# Design review: a minibinder against a Phytophthora RxLR effector

A phenylalanine, with a glutamate one helical turn before it and an arginine one turn after, marks this site on an RxLR effector protein from Phytophthora. The binder is an 83-residue minibinder with four helices.

Target sequence: MHGSFDLYAVELETFLRRVNVWSGIEDPIGARSSTSDTQFAMMDNIARGAILHGVPTADAELIGHEMNAHEMWTRFGNMQTKREYANYIFARQQLYANKYTHERNMNDWLREM

Starting binder: SAVLLALLAIVFFLFLGSGGSLEDALDEYENIIDNSESNSEAVERAEEKIENYSPEKYPEAYEALEQAKKYVAEEEAAEAAAN

In silico complex, binder last:
Amino acid sequence: MHGSFDLYAVELETFLRRVNVWSGIEDPIGARSSTSDTQFAMMDNIARGAILHGVPTADAELIGHEMNAHEMWTRFGNMQTKREYANYIFARQQLYANKYTHERNMNDWLREM
Amino acid sequence: SAVLLALLAIVFFLFLGSGGSLEDALDEYENIIDNSESNSEAVERAEEKIENYSPEKYPEAYEALEQAKKYVAEEEAAEAAAN
Repeated sequence: MHGSFDLYAVELETFLRRVNVWSGIEDPIGARSSTSDTQFAMMDNIARGAILHGVPTADAELIGHEMNAHEMWTRFGNMQTKREYANYIFARQQLYANKYTHERNMNDWLREM
Repeated sequence: SAVLLALLAIVFFLFLGSGGSLEDALDEYENIIDNSESNSEAVERAEEKIENYSPEKYPEAYEALEQAKKYVAEEEAAEAAAN
């Protein structure tokens, strides 16, 4: 829930709302119905470029082939949520493993030798 | 408007393609709009800006410029027909 993704998401939405492009991400069907095909493509390209500008190159390569900016943003958000959960689980397990297991077992084992 | 969207695309791809920030692109877009008395003048200012960038490296910006010129011409033709 925390971290740089949340800040990036707020900043991206703020920027794209100021220039009336955010609707192409949030509601592509509605945006398409209120614009011409060429106008929507331009709106979508701006949104795609803004997303890709703020993400690491490896992530850009994963999401850059999605159909539209909405799908790119949805996929990136899902990736970040999974990463945050995995990082939390990993940190919790490292805390338990370091604090409880390694130092006690090593000391006990050495004492018996 | 269609012209304003195309202008945004021009500035956006020039600034982000050259390593600028989203805020810098927004500031330049707003500067062009604020200093122009018409859509035609705004497109002329954007065209002056784009001349410092190669079309081979910035194809999206040059494509957006061509669209902006097209939209301005359509507006001028519509105005002439109405008068």

Every structure and binding outcome here comes from computation, not measurement.

At the start, binder helix 1 lays L5, L8, A9 and F12 along a largely hydrophobic surface that includes target F15, V19, M42 and I46. Helix 2 covers target F15 and R18, and helix 4 reaches target T38 and M42. All mutations are in the binder. Each variant is made from, and compared with, the current lead, initially the starting binder.

Variant 1. With L to E at position 26 and Y to S at position 71, the design outperforms the start in silico and becomes the current lead. In helix 2, L26 lies against target F15 and R18, whereas E26 meets target F15 and E11, despite the latter's like charge. In helix 4, the small serine gives up the tyrosine's contact with target M42. Binder L22 also shifts from target F15 to Y8 and E11. This comparison cannot divide the credit between the mutations.

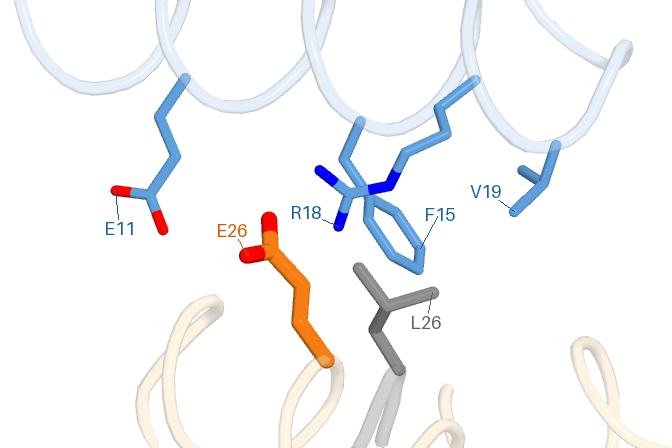
L to E at position 26 beside target E11, F15, R18 and V19, with the old side chain gray, the new one orange and target residues blue. Here and below, any dashes link polar atoms that lie close in one sampled model; the description keeps to bonds found in a majority of the models.

Variant 2. L to F at position 16 leaves predicted binding about the same, and the leucine stays. In helix 1, L16 touches target A50 and H53 and hydrogen-bonds to H53 through the backbone. The ring keeps both neighbours and adds target G49, but the hydrogen bond goes, so the changes may offset each other.

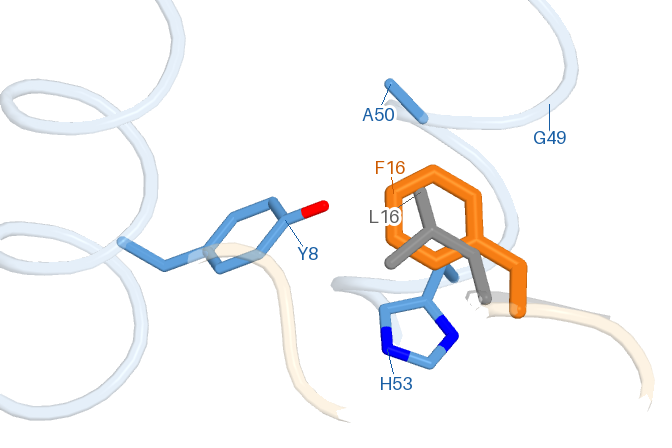
L to F at position 16, with target Y8, G49, A50 and H53.

Variant 3. F to A at position 13 gives a better predicted binder and is carried forward. The helix 1 phenylalanine rests on target N45, while alanine has no lasting contact with the target. A large nonpolar ring may be a poor partner for that polar amide, and alanine also favors helix formation.

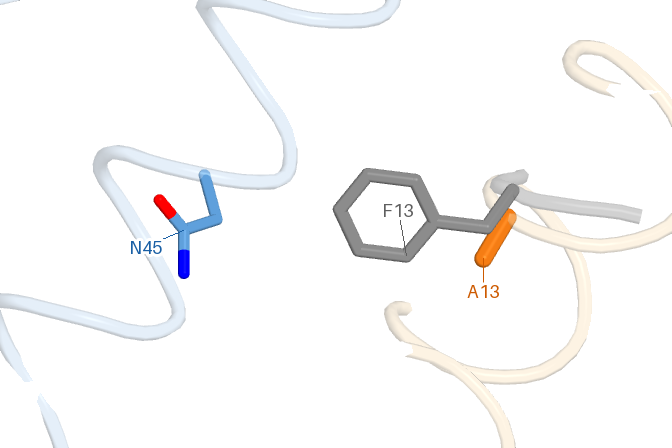
F to A at position 13, next to target N45.

Variant 4. Combining A to F at position 13 with E to M at position 23 is inferior by the score. The ring returns to target N45, and the methionine in helix 2 grazes target E11, where the glutamate has no steady partner. Variant 3 points to the ring as the likelier cause.

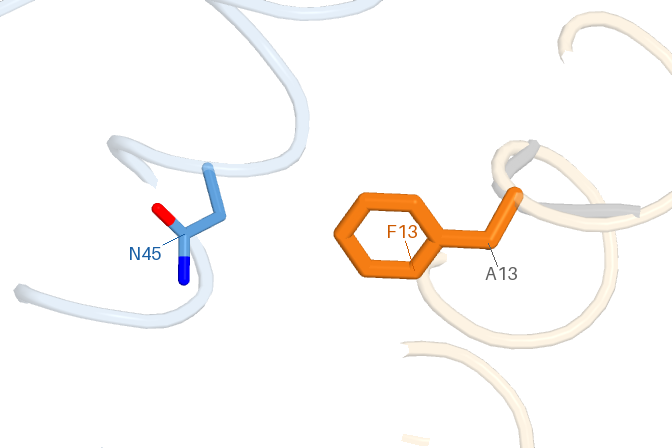
A to F at position 13, shown with target N45.

Variant 5. E to T at position 26 performs about level with the current lead in silico, so E26 remains. Threonine leaves target E11, keeps F15 and reaches R18 and V19, while binder L8 and F12 lose touch with target F15. A negative charge appears unnecessary here, since a small, neutral polar residue does about as well.

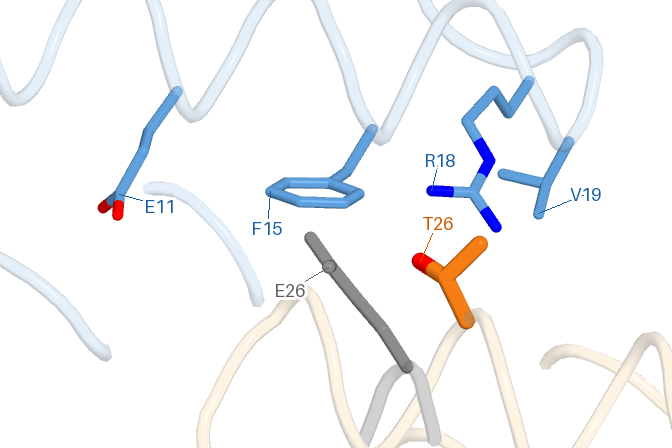
E to T at position 26 among target E11, F15, R18 and V19.

Variant 6. A to I at position 25 and E to K at position 74 make the design far less likely to bind, by the model. Neither original residue engages the target. I25 in helix 2 only brushes target F15, and K74 in helix 4 finds no partner, while binder L5, L8 and L16 lose target I46, F15 and A50, respectively. The added bulk or the charge reversal might disturb how the helices sit together.

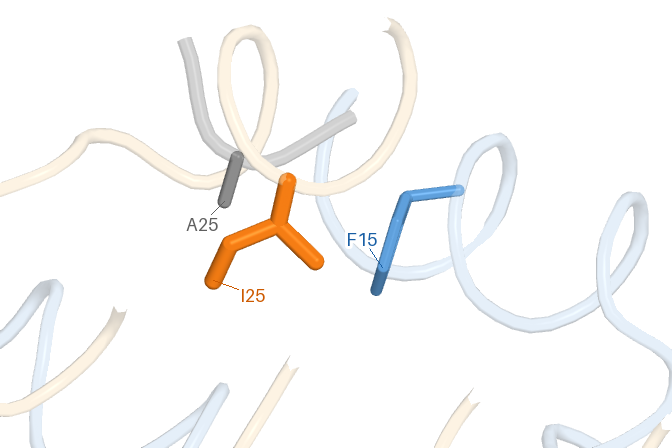
A to I at position 25, near target F15.

Variant 7. On its own, E to L at position 26 underperforms in silico by a wide margin. Leucine keeps target F15 and exchanges E11 for V19. Over in helix 1, binder L5 loses target M43 and I46, and binder A6 loses target M42. Since glutamate and threonine both serve, the position seems to prefer a polar side chain, plausibly because it lies between the charged target residues E11 and R18.

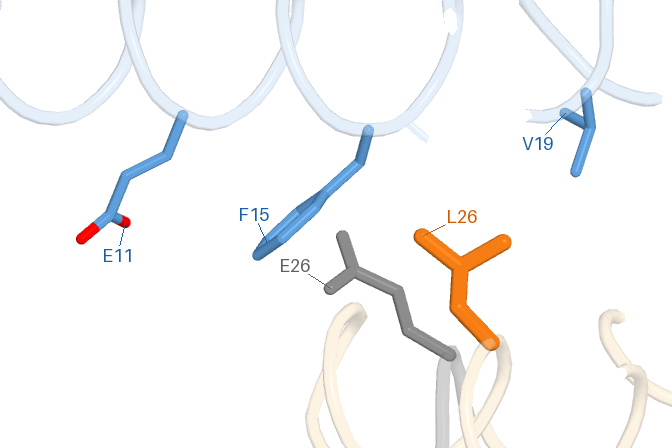
E to L at position 26, with target E11, F15 and V19.

Variant 8. Three mutations, A to P at position 2, A to F at position 13 and E to L at position 26, yield a much poorer predicted binder. Proline firms up a marginal contact with target Q39, F13 skims target N45, and L26 trades target E11 for R18 while staying on F15. The last two mutations are already disfavored separately, so the proline need not be at fault.

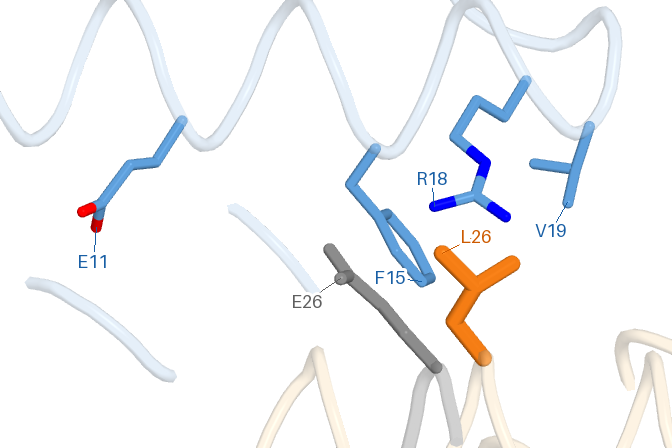
E to L at position 26, facing target E11, F15, R18 and V19.

Variant 9. The variant with L to K at position 8, A to W at position 9 and L to S at position 16 is far inferior by the score. In the current lead, L8 meets target F15, V19 and I46, A9 meets target M42 and I46, and L16 meets target A50 and H53. The model cannot place the variant reliably, so its contacts are unknown. A charge in a hydrophobic patch, a bulky ring in a close fit and a shortened side chain could each contribute.

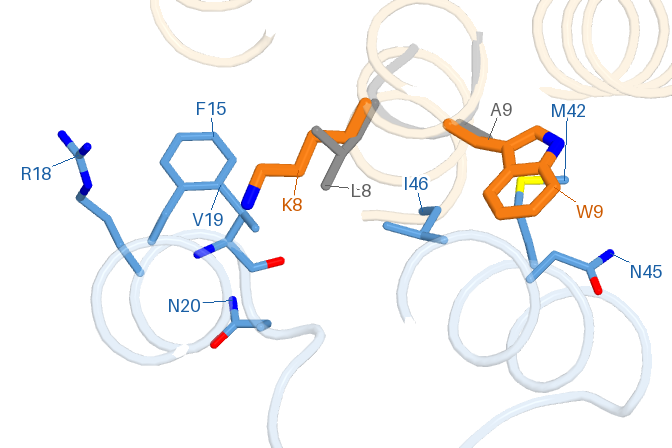
L to K at position 8 and A to W at position 9, overlaid on the earlier design's pose, with target residues including F15, V19, M42 and I46.

Variant 10. Together, E to L at position 26, R to K at position 45 and S to Y at position 71 greatly underperform in silico. L26 touches target F15 and V19 instead of E11 and F15. Position 45 in helix 3 stays off the target, and Y71, unlike the serine, makes glancing contact with target T38, Q39 and M42. Binder L8 and F12 both lose target F15. Restoring the tyrosine does not rescue this leucine-bearing design.

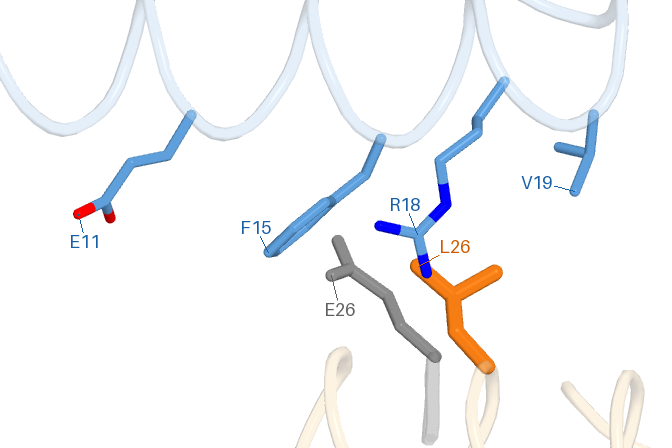
Target E11, F15, R18 and V19 around the E to L mutation at position 26.

Variant 11. By the model, binding is much less likely with A to Y at position 13, E to N at position 30 and A to E at position 73. Neither alanine has a steady target contact, but E30 in helix 2 lies on target F15 and forms a salt bridge with R18. No trustworthy complex emerges for the variant. Neutral asparagine cannot keep that charge pair, and tyrosine returns a ring to position 13, so there are at least two plausible causes.

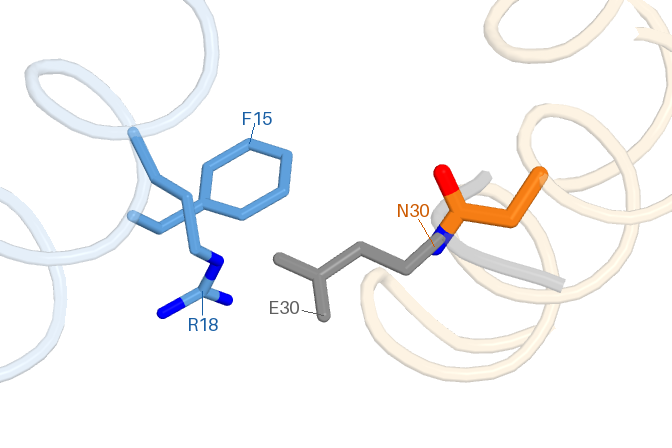
E to N at position 30, with target F15 and R18.

Variant 12. Pairing A to F at position 13 with E to L at position 26 produces a far poorer predicted binder. F13 gains target N45, L26 swaps target E11 for R18, and binder L8, L16 and L22 lose target F15, A50 and Y8, respectively. This closely repeats variant 8, showing that a large drop occurs without the proline.

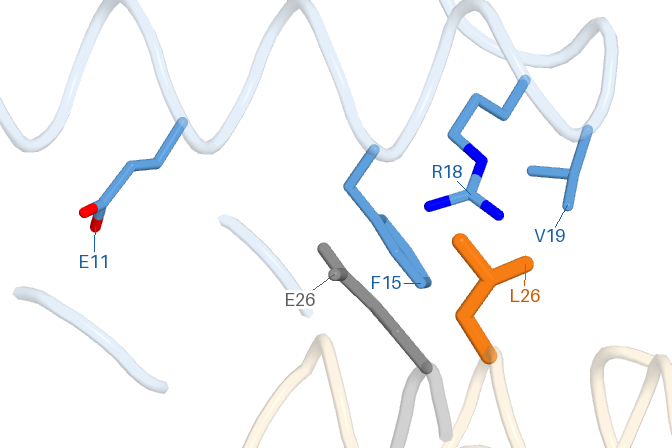
E to L at position 26, drawn with target E11, F15, R18 and V19.

Variant 13. Alone, A to P at position 2 is roughly equal to the current lead by the score and is not kept. Either residue only just reaches target Q39. Proline is probably tolerated because the first turn of a helix does not need its backbone to donate a hydrogen bond.

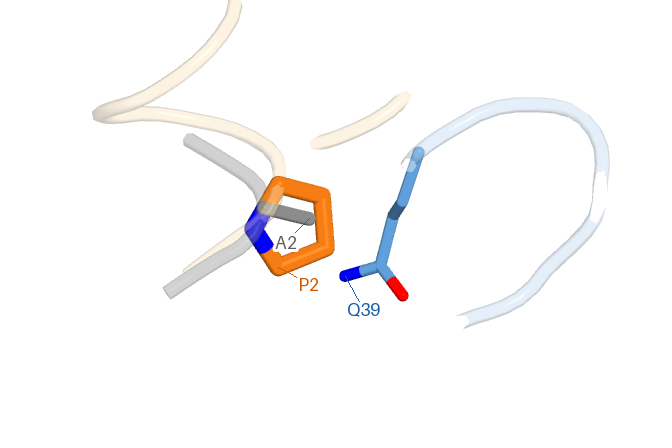
A to P at position 2, beside target Q39.

Variant 14. With G to K at position 20, E to M at position 23 and D to E at position 34, the design is superior by the score, and all three join the current lead. Loop residue K20 preserves glycine's backbone hydrogen bond to target H53. M23 settles against target E11, which E23 does not steadily touch, and position 34 in helix 2 remains off the interface. Replacing an acid near target E11 with a flexible, neutral side chain may help, but none of these mutations is tested alone.

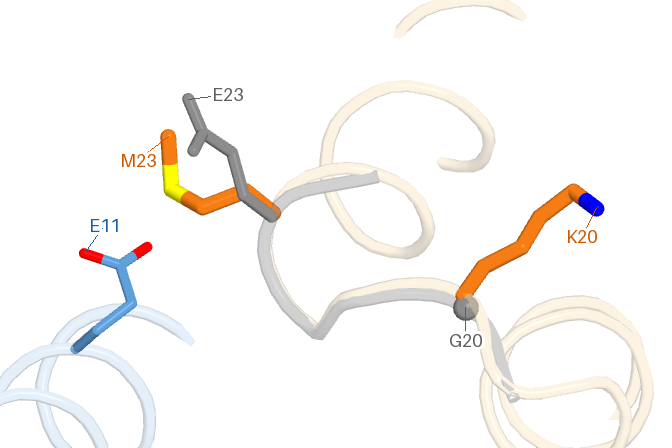
G to K at position 20 and E to M at position 23, with target E11.

Variant 15. E to L at position 26 plus S to E at position 71 underperforms heavily in silico. Beforehand, E26 contacts target E11 and F15, and S71 has no regular partner. Afterwards, the binder's placement is too uncertain to interpret. The result agrees with the other returns to leucine and leaves the effect of E71 unresolved.

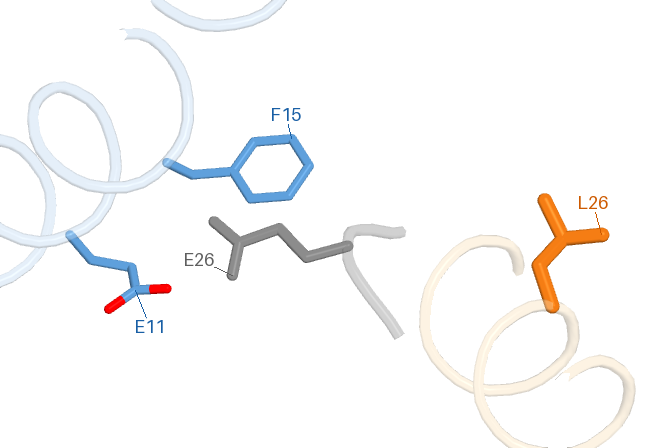
E to L at position 26, overlaid on the earlier design's pose beside target E11 and F15.

Variant 16. A much poorer predicted binder results from L to I at position 5, L to P at position 16 and E to N at position 30. In the current lead, L5 spans target Q39, M42, M43 and I46, L16 covers target A50 and H53, and E30 pairs with target R18. The variant has no dependable modelled position. Isoleucine's branching could spoil the fit, proline this far into helix 1 could break it, and asparagine removes the salt bridge's negative charge.

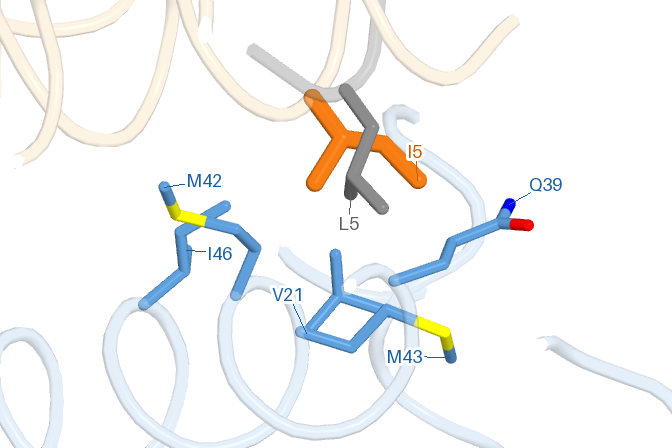
L to I at position 5 among target V21, Q39, M42, M43 and I46.

Variant 17. A to L at position 6, K to Y at position 20 and L to Y at position 22 leave the design far less likely to bind, by the model. Before the change, A6 sits against target M42, K20 hydrogen-bonds to target H53 through the backbone, and L22 nestles among target Y8, E11 and L12. All three replacements are bulkier, so crowding is plausible, though no reliable structure is available to confirm it.

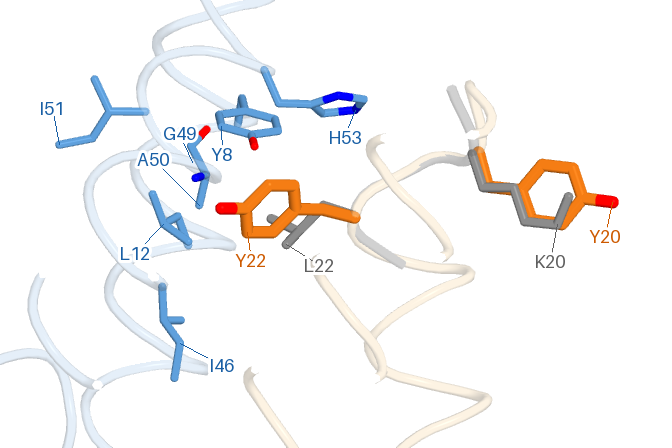
L to Y at position 22 and K to Y at position 20, overlaid on the earlier design's pose, with target residues including Y8, L12, A50 and H53.

Variant 18. A to F at position 13, by itself, is far inferior by the score, and the alanine stays. The ring again adds a contact with target N45, but binder A6 loses target M42 and binder M23 loses target E11. Those distant losses suggest that bulk here nudges the whole binder out of its preferred seat.

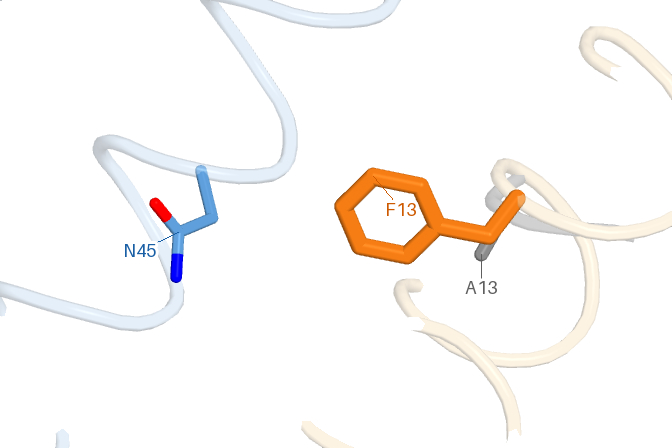
Target N45 and the A to F mutation at position 13.

The best design overall is variant 14, a far better predicted binder than the start, with a confidently modelled interface. It carries F to A at position 13, G to K at position 20, E to M at position 23, L to E at position 26, D to E at position 34 and Y to S at position 71.

Final binder: SAVLLALLAIVFALFLGSGKSLMDAEDEYENIIENSESNSEAVERAEEKIENYSPEKYPEAYEALEQAKKSVAEEEAAEAAAN

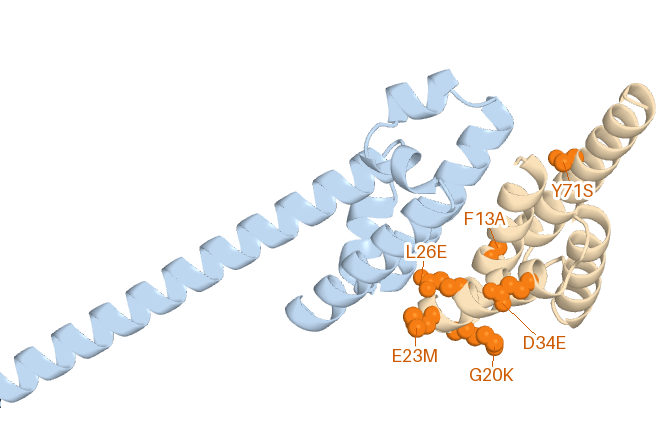
The whole final complex, with the target pale blue, the binder pale orange and side chains that differ from the start as orange spheres.

The predictions favor a hydrophobic face on binder helix 1. L5, L8 and F12 converge on target I46 and between them cover M42, M43, F15, V19 and A50, with the small binder residues A6 and A9 alongside. Binder position 16 accepts leucine or phenylalanine against target A50 and H53, and position 20 supplies a backbone hydrogen bond to that histidine. Position 13 does better as alanine, even though it then makes no steady contact.

On helix 2, the predictions favor mixed chemistry. Binder L22 lies against target Y8, E11 and L12, binder M23 against target E11, and binder Y29 against target F15, while acidic E30 pairs with target R18. Position 26 prefers polar glutamate or threonine. Helix 4 adds only Q67 on target M42.

The clearest things to avoid are phenylalanine at position 13 and leucine at position 26, each of which sharply lowers predicted binding alone. Charge at position 8, extra bulk at 6, 9, 22 or 25, serine or proline at 16, and loss of the acid at 30 also warrant caution, although these are disfavored only in combination with other mutations.